A binder at this site has to cover aromatic and aliphatic side chains while also finding partners for the carboxylates, amides and exposed backbone around them. The surface belongs to a bacterial DUF2314 domain-containing protein, and the binder is a nanobody. Every structure and every effect on binding described here is computed, not measured.

Target sequence: MDDNKEKKQTIFYIEQNKKMREANLKAQETFNFFWRELYWEARRIVPAHDFAMIKVAFTQQFAEKKEPTVEHMWVNNLNFDGAYITGELVNEPHQLTNVSKGDLVTKKINEIGDWMLSIQEKTYGGFTIHAMRSEMDALEREKHDNAWGLNFGDFDDILLVYQQKEHPENLIEHPMSKNMGDNLRSFIKENPNELTVQDENGLSLLHREAIAGNVTTIEILLELGADKNIKSKTNKTALDYAQELNWQLIEKILN

Starting nanobody: EVQLVESGGGLVQPGGSLRLSCAASGFTFSYFVMSWVRQAPGKGLEWVATIKGSDSDTDYVDSVKGRFTISRDNAKKSLYLQMNSLRAEDTAVYYCARVIPMLNYIVYRGQGTLVTVSS

Predicted structure:
């Protein structure tokens, strides 16, 4: 009887861990959509985002404990160079002593546990939050959501992009990529050297647009003479970044 | 554009009272959790009080319980802090903030209003 209780608790714990691992993988697989939105937020004159964060595990081994202590915490003020995400730790840890609020954090996509974005009072992503919400009854879920002060929406229908239901074409391309096309053409015609300028990581404009998945913007840059063979400081072309980030339409265009 | 504009600060004697106001715009005010936070000279930010979308769900830091009352008027998109029995240690810049309580995180805050409690 006691052995059956332990087996049932172990099976339930394993199922909970599986659901959380699946949420982690979905967050990693969809990070490209998250970055695309942050990319355009940085270029927007009037801010649209309430916040944007990733969730990361922080670990410390204490003496006297057999297992490491792990805390999952959020990181904001994000940047991404196609390989590394950088930001700042949002909260003070409850138990850990090796990290503090405001610390600089550098992670690869495969090291994040979640991402979350808020635009016009709606949340996007939050895969681990929704995994937990899916196991709650209605009262528990209401208490949970009130403690966050956020509108998470339906845990069975996790949103990736702004206005996904009204404009599902936003899954293919961010609307600003199309809407800013004429401005981009004018900017490049007046400043042709901007096609070849590289930033501190060796990224050209074509690299950055490929990392962000901006299909129409890539087409315009190529039309205007962008050199798709320029390599970053890590010896990568724009195509290499599009492949790594699984931007299939951009892979096709740059191939 | 989100804006939070605080007012009502000033110089007051110990034991006195002040009422702080915050005018909010650029978001659906009634939906979000709001807080007052403060920063004493040379110190970090301290959470003071929080109010959820209903006026009945409030919380306070221990040092102000029974003296301060947070309230909101969702129709006027306004947040208030009634401060009674003020003490010298209440001297600080007070900020109106939209927050995520679970993360102890300030999404937006205003420029603040100075409260000085001095004899």
């Amino acid at each position: 009887m006691d052995d059956n209780k332990e087996k049932k608790q172990t099976i339930f714990y394993i199922e909970q861990n599986k659901k959380m691992r699946e949420a982690n993988l979905k967050a990693q697989e969809t990070f490209n959509f998250f970055w695309r939105e942050l990319y355009w937020e940085a270029r927007r004159i009037v801010p649209a985002h309430d916040f944007a964060m990733i969730k990361v595990a922080f670990t410390q081994q204490f003496a006297e404990k057999k297992e490491p202590t792990v805390e999952h915490m959020w990181v904001n003020n994000l940047n991404f160079d196609g390989a590394y995400i950088t930001g700042e730790l949002v909260n003070e840890p409850h138990q850990l002593t090796n990290v503090s609020k405001g610390d600089l954090v550098t992670k690869k996509i495969n090291e994040i546990g979640d991402w979350m974005l808020s635009i016009q009072e709606k949340t996007y992503g939050g895969f681990t939050i929704h995994a937990m919400r899916s196991e709650m009854d209605a009262l528990e879920r209401e208490k949970h959501d009130n403690a966050w002060g956020l509108n998470f929406g339906d845990f069975d229908d996790i949103l990736l992009v702004y206005q996904q239901k009204e404009h599902p074409e936003n899954l293919i391309e961010h609307p600003m990529s199309k809407n800013m096309g004429d401005n981009l053409r004018s900017f490049i015609k007046e400043n042709p050297n901007e096609l070849t300028v590289q930033d501190e990581n060796g990224l050209s404009l074509l690299h950055r647009e490929a990392i962000a998945g901006n299909v129409t913007t890539i087409e315009i840059l190529l039309e205007l003479g962008a050199d798709k063979n320029i390599k970053s400081k890590t010896n990568k072309t724009a195509l290499d970044y599009a492949q790594e980030l699984n931007w299939q339409l951009i892979e096709k265009i740059l191939n | 554009e989100v804006q939070l504009v605080e007012s009502g600060g000033g110089l007051v004697q110990p034991g006195g009272s002040l009422r702080l106001s915050c005018a909010a715009s650029g978001f659906t005010f009634s939906y979000f959790v709001m807080s007052w936070v403060r920063q004493a000279p040379g110190k970090g930010l301290e959470w003071v009080a929080t109010i959820k979308g209903s006026d009945s769900d409030t919380d306070y830091v221990d040092s102000v319980k029974g003296r301060f009352t947070i309230s909101r008027d969702n129709a006027k998109k306004s947040l208030y802090l009634q401060m009674n029995s003020l003490r010298a240690e209440d001297t600080a810049v007070y900020y109106c903030a939209r927050v995520i309580p679970m993360l102890n995180y300030i999404v937006y805050r205003g420029q603040g209003t100075l409260v000085t409690v001095s004899s």

Residues are numbered sequentially along each chain, not by an antibody scheme. Each step makes one or two swaps in the parent, meaning the best design so far, and is compared with it.

Step 1, Tyr105Asn in CDR3, is predicted to be strongly deleterious. In the parent, the tyrosine lies against target Met53 and Val90 and hydrogen-bonds to target Asn76. Asparagine can also form hydrogen bonds, but it is probably too short and polar to replace the ring on this nonpolar patch. The variant has no reliable modelled pose, and Tyr105 stays.

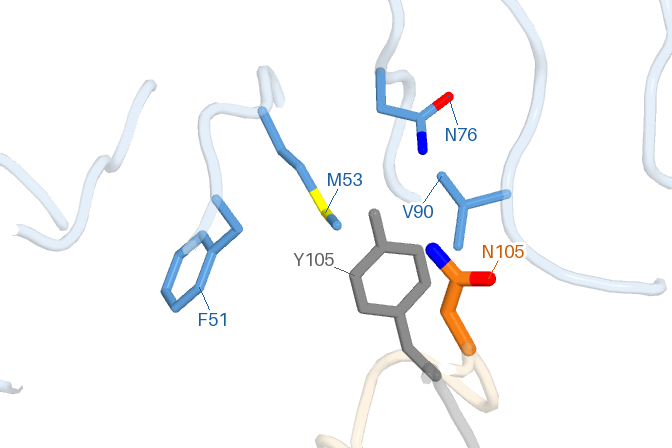
Tyr105Asn beside target Phe51, Met53, Asn76 and Val90, with the old side chain gray, the new one orange and target residues blue. Throughout, dashed lines are the polar contacts of just the one model drawn; the text goes by what most predictions agree on, which may be fewer bonds.

Step 2, Thr28Ser in CDR1, is predicted to be neutral. Threonine hydrogen-bonds to target Glu121 through both backbone and side chain. Serine loses the backbone bond but still touches and hydrogen-bonds to that glutamate, which suggests that the hydroxyl is enough without the methyl group. The parent is unchanged.

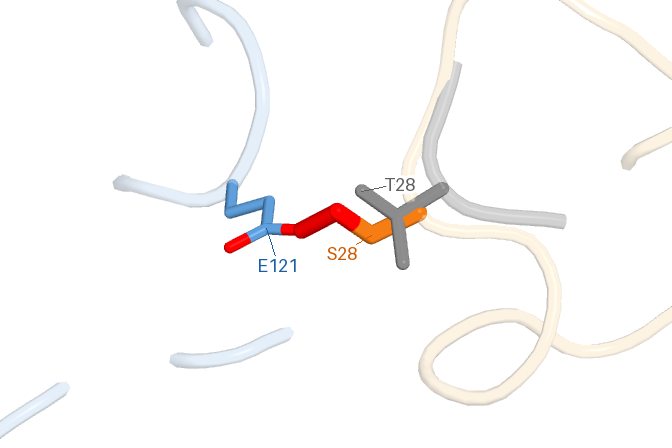
Thr28Ser next to target Glu121.

Step 3 pairs Tyr31Asn in CDR1 with Met102Pro in CDR3 and is strongly disfavored by the calculation. Tyr31 only grazes target Glu121, Gly149 and Asn151. Met102 rests on target Ala147 and Trp148 and shares a main-chain hydrogen bond with that alanine. Proline has no backbone NH to donate and restricts the loop's shape, so it is a plausible cause, but the variant cannot be placed with confidence and the two swaps are not separated. Neither is kept.

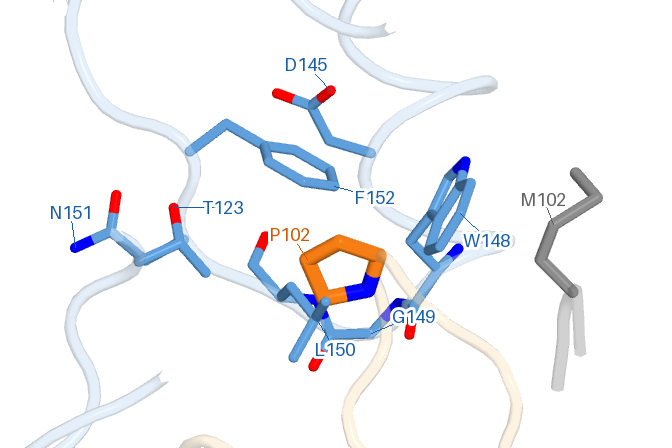
Met102Pro, overlaid on the parent's pose, near target Asp145, Trp148, Gly149 and Leu150.

Step 4, Tyr31His with Leu103Trp, is expected to hurt badly. While Tyr31 is marginal to the interface, Leu103 in CDR3 sits among target Met53, Trp74 and Trp148, and its backbone hydrogen-bonds to target Asn91. An indole may be too bulky for that space, although this pair cannot exclude a cost from the histidine. No dependable pose emerges, and both swaps are dropped.

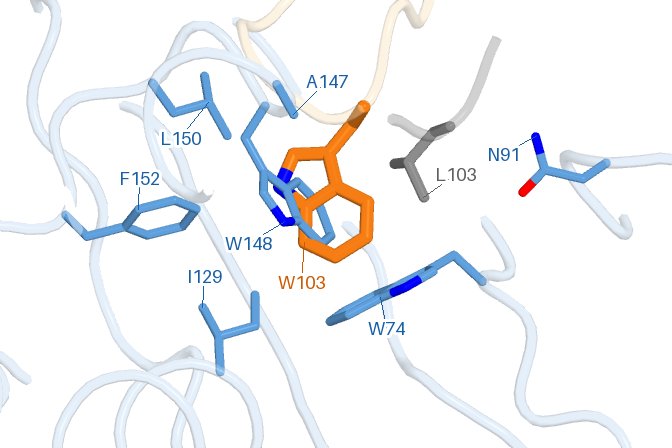
Leu103Trp, superimposed on the parent's pose, with target Trp74, Asn91, Trp148 and Leu150.

Step 5 combines Ile100Gly and Pro101Trp in CDR3, and the variant is predicted to bind far worse. Ile100 normally covers target Phe51, Trp148 and Leu150, and Pro101 touches target Ala147. Glycine removes a hydrophobic side chain, while tryptophan adds a very large one beside the target's helix. Either could upset the loop, and with no trustworthy pose the blame cannot be divided. The parent stands.

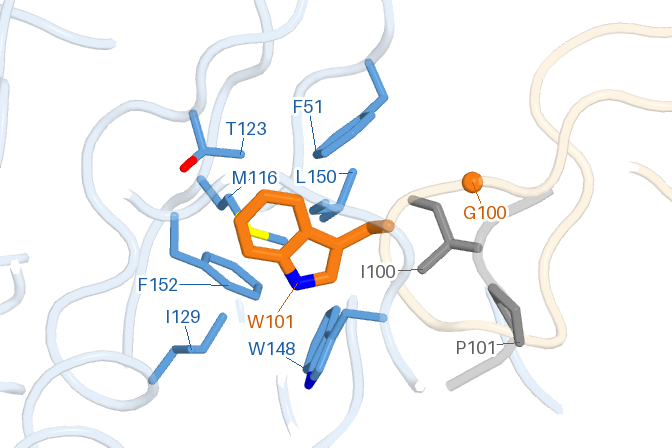
Ile100Gly and Pro101Trp, overlaid on the parent's pose, near target Phe51, Trp148, Leu150 and Phe152.

Step 6, Leu103Trp alone, is predicted to destabilize the complex greatly. Leucine's fit against target Met53, Trp74 and Trp148 gives way to no convincing pose, so this swap is sufficient to account for step 4. Since both side chains are hydrophobic, size or shape is the likely difficulty. Leu103 is retained.

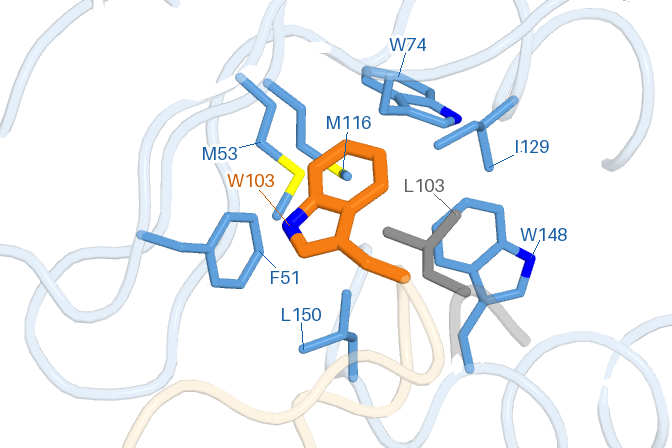
Leu103Trp, placed on the parent's pose, among target Phe51, Met53, Trp74 and Trp148.

Step 7, Thr28Ser with Tyr108Asn in CDR3, leaves predicted binding about the same. Ser28 behaves as in step 2. Tyr108 touches and hydrogen-bonds to target Asp50, whereas asparagine finds no lasting partner. Binder Phe32, Ile100 and Val107 also lose contact with target Glu121, Leu150 and Asp50, respectively. The contacts do not explain why these losses cost so little, but Tyr108 appears dispensable. Neither swap is carried forward.

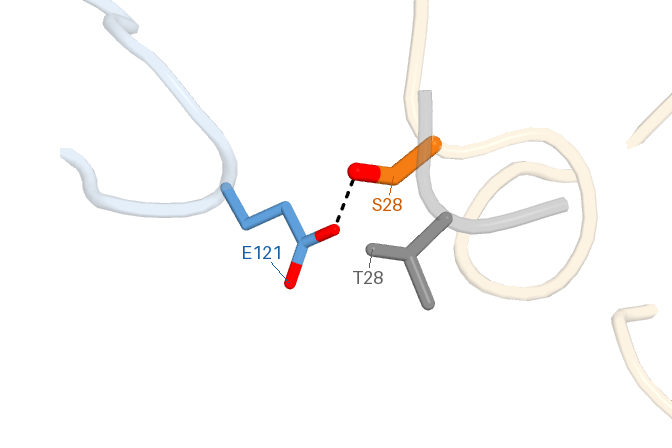
The Thr28Ser swap of this pair, with target Glu121.

Step 8 makes Phe32Tyr in CDR1 and Leu103Ile, and the calculation has no clear preference between variant and parent. Phe32 leans on target Glu121, while tyrosine only brushes that residue and target Asp50 and Gly149. Ile103 keeps leucine's packing against target Met53, Trp74 and Trp148, though not the backbone bond to target Asn91. Set beside step 6, this suggests that the site accepts an aliphatic side chain of leucine's size with either branching pattern. The parent remains as it was.

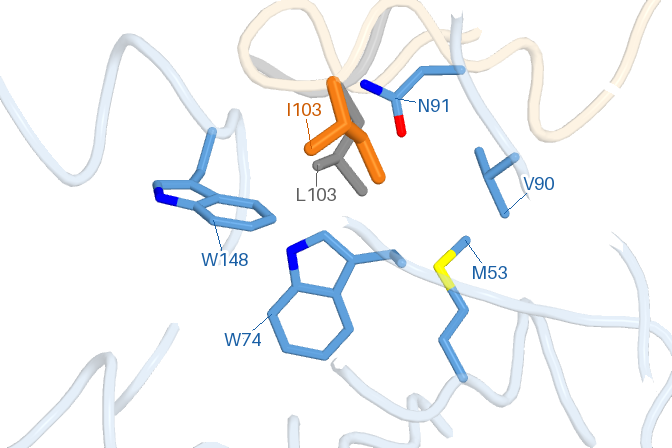
Leu103Ile with target Met53, Trp74, Val90, Asn91 and Trp148.

Step 9, Tyr31Arg with Pro101Gly, is predicted to be beneficial. Arginine settles against target Asn151, which tyrosine hardly reached. Gly101 exchanges proline's contact with target Ala147 for a main-chain hydrogen bond with target Trp148, plausibly because glycine has a free NH and more conformational freedom. Elsewhere, binder Lys52 gains contact with target Ala147, and binder Ile100 loses target Leu150. Neither swap is tested alone, so the credit belongs to the pair, and both pass into the new parent.

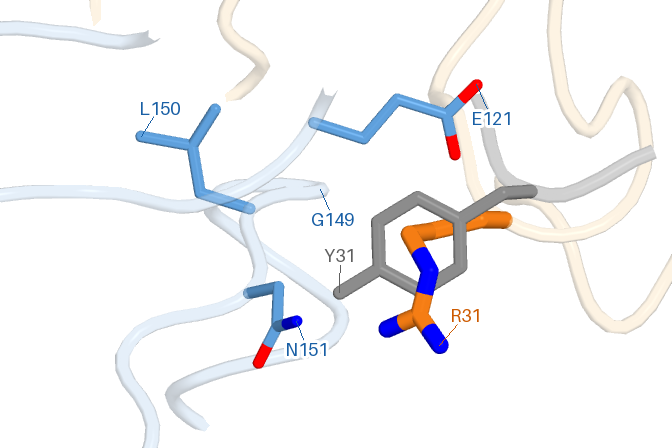
Tyr31Arg beside target Glu121, Gly149, Leu150 and Asn151.

Step 10, Arg31Asn with Arg98Tyr, is predicted to be highly deleterious. The parent has Arg31 against target Asn151, and Arg98, at the base of CDR3, in a salt bridge with target Asp50. The swaps remove two positive charges facing a site with several acidic residues, and the model no longer settles on a pose. Losing the salt bridge is a reasonable explanation, though not an isolated one. Both arginines stay.

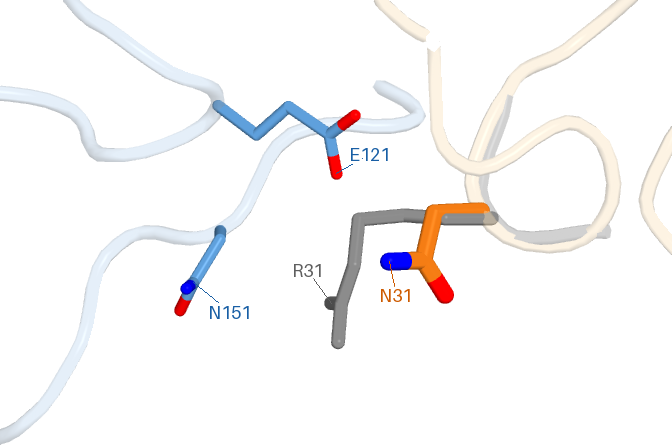
Arg31Asn, overlaid on the parent's pose, near target Glu121 and Asn151.

Step 11 brings Phe27Lys in CDR1 together with Ile100Met and is expected to help. Phe27 scarcely meets target Glu121, whereas Lys27 hydrogen-bonds to it through the backbone. Met100 keeps isoleucine's contacts with target Phe51 and Trp148 and extends to target Met53 and Leu150. Binder Thr28 gains a hydrogen bond to target Asn151, and binder Arg31 gains a salt bridge with target Glu142 and packing against target Asp145. Binder Tyr108, meanwhile, lets go of target Asp50. This step alone cannot say which swap is responsible, and the variant becomes the parent with both.

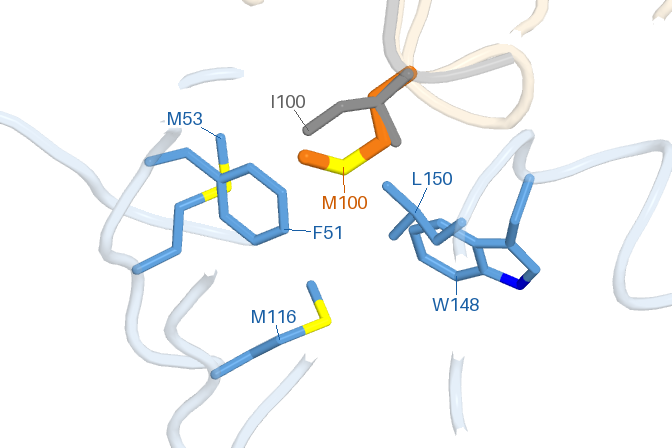
Ile100Met among target Phe51, Met53, Met116, Trp148 and Leu150.

Step 12, Arg31Lys with Met102Leu, is heavily disfavored by the calculation. In this parent, Arg31 pairs with target Glu142, hydrogen-bonds to target Asn146 and lies along target Asp145, Gly149 and Leu150. Lysine keeps the charge but lacks the flat guanidinium group that can serve several partners. Leucine keeps the hydrophobicity of Met102, but its branch may fit poorly against target Ala147 and Trp148. With no credible pose, either or both may be at fault, and neither is adopted.

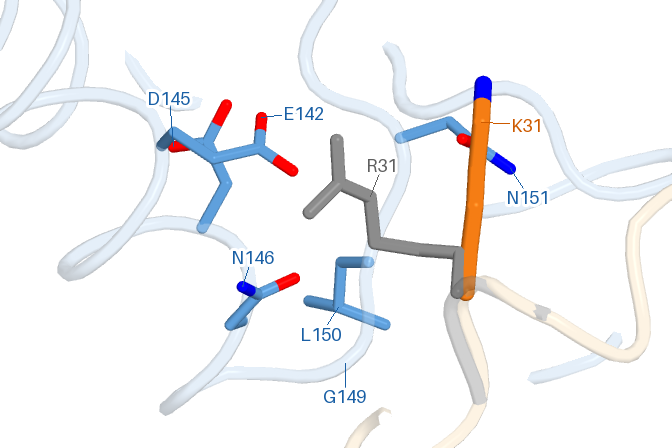
Arg31Lys, superimposed on the parent's pose, with target Glu142, Asp145, Asn146, Gly149 and Leu150.

Step 13, Lys27Arg with Gly101Leu, is predicted to destabilize the complex severely. Both parent residues act through their backbones, Lys27 toward target Glu121 and Gly101 toward target Trp148. Arginine preserves the charge, while leucine adds bulk where the two main chains meet, making it the likelier culprit. That remains an inference, since the swaps come together and the variant's placement is uncertain. The parent is kept.

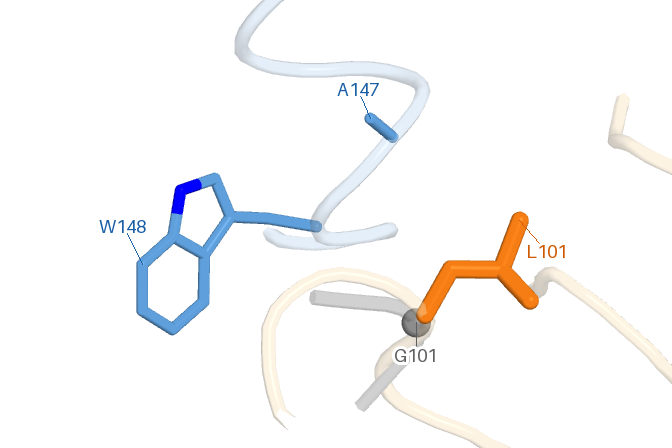
Gly101Leu next to target Ala147 and Trp148.

Step 14 is Met100Ile, and this variant is predicted to bind far better. Isoleucine gives up target Met53 but holds target Phe51, Trp148 and Leu150, and binder Ser54 in CDR2 gains a hydrogen bond to target Asn146. The stiffer, β-branched side chain may steady the loop, which could matter more than methionine's reach. The variant becomes the parent. It differs from the step 9 design only by Phe27Lys, so the gain in step 11 appears to come from the lysine, in spite of the methionine.

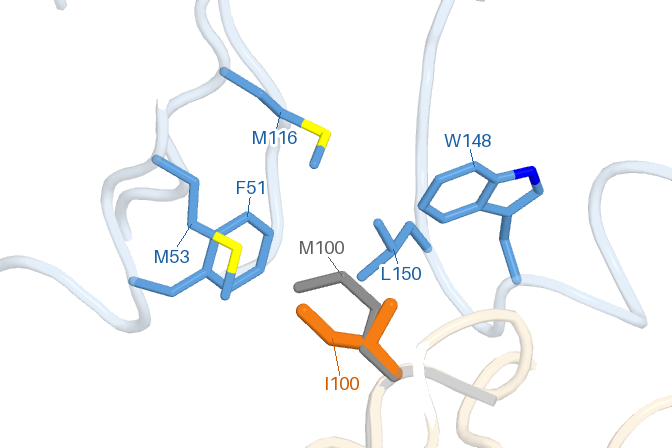
Met100Ile among target Phe51, Met53, Met116, Trp148 and Leu150.

Step 15, Asp57Ser in CDR2 with Met102Pro, is expected to hurt a great deal. Binder position 57 makes no persistent contact as either residue. Pro102 still touches target Trp148 but loses both the packing and the main-chain hydrogen bond with target Ala147. In CDR1, the backbones of Lys27 and Thr28 release target Glu121, and Thr28 also loses target Asn151. The contacts point to proline and its missing NH, consistent with step 3, although proline is never tested alone here. Both swaps are discarded.

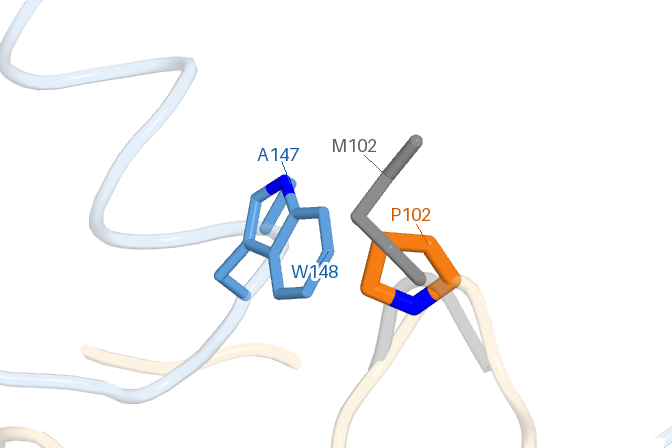
Met102Pro beside target Ala147 and Trp148.

The best design overall is that of step 14. It differs from the start by Phe27Lys, Tyr31Arg and Pro101Gly, is predicted to bind far better, and has a confidently modelled interface.

Final nanobody: EVQLVESGGGLVQPGGSLRLSCAASGKTFSRFVMSWVRQAPGKGLEWVATIKGSDSDTDYVDSVKGRFTISRDNAKKSLYLQMNSLRAEDTAVYYCARVIGMLNYIVYRGQGTLVTVSS

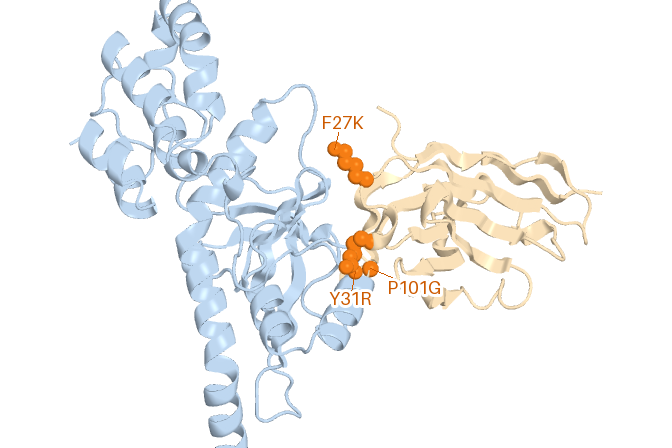
The whole final complex, with the target pale blue, the binder pale orange and the side chains that differ from the start as orange spheres.

For this target, the predictions favor a CDR3 that combines well-sized hydrophobic side chains with an accessible backbone. Isoleucine is preferred to methionine at binder position 100, over target Phe51, Trp148 and Leu150. Binder Gly101 and Met102 make main-chain hydrogen bonds with target Trp148 and Ala147. Binder position 103 takes leucine, and apparently isoleucine, against target Met53, Trp74 and Trp148, while position 105 favors tyrosine, which offers both packing and a hydrogen bond.

Around this core, the favored design meets the target's acidic residues with positive charges and hydrogen bonds. Binder Arg98 pairs with target Asp50 and binder Arg31 with target Glu142, while binder Lys27 and Thr28 engage target Glu121. Binder positions 28, 32 and 108 appear to tolerate the alternatives tried.

The calculations argue most directly against tryptophan at binder position 103 and asparagine at 105. On the less certain evidence of paired swaps, they also disfavor proline at 102, glycine at 100, bulky residues at 101, and replacing Arg31, Arg98 or Met102, even where the replacement looks chemically conservative.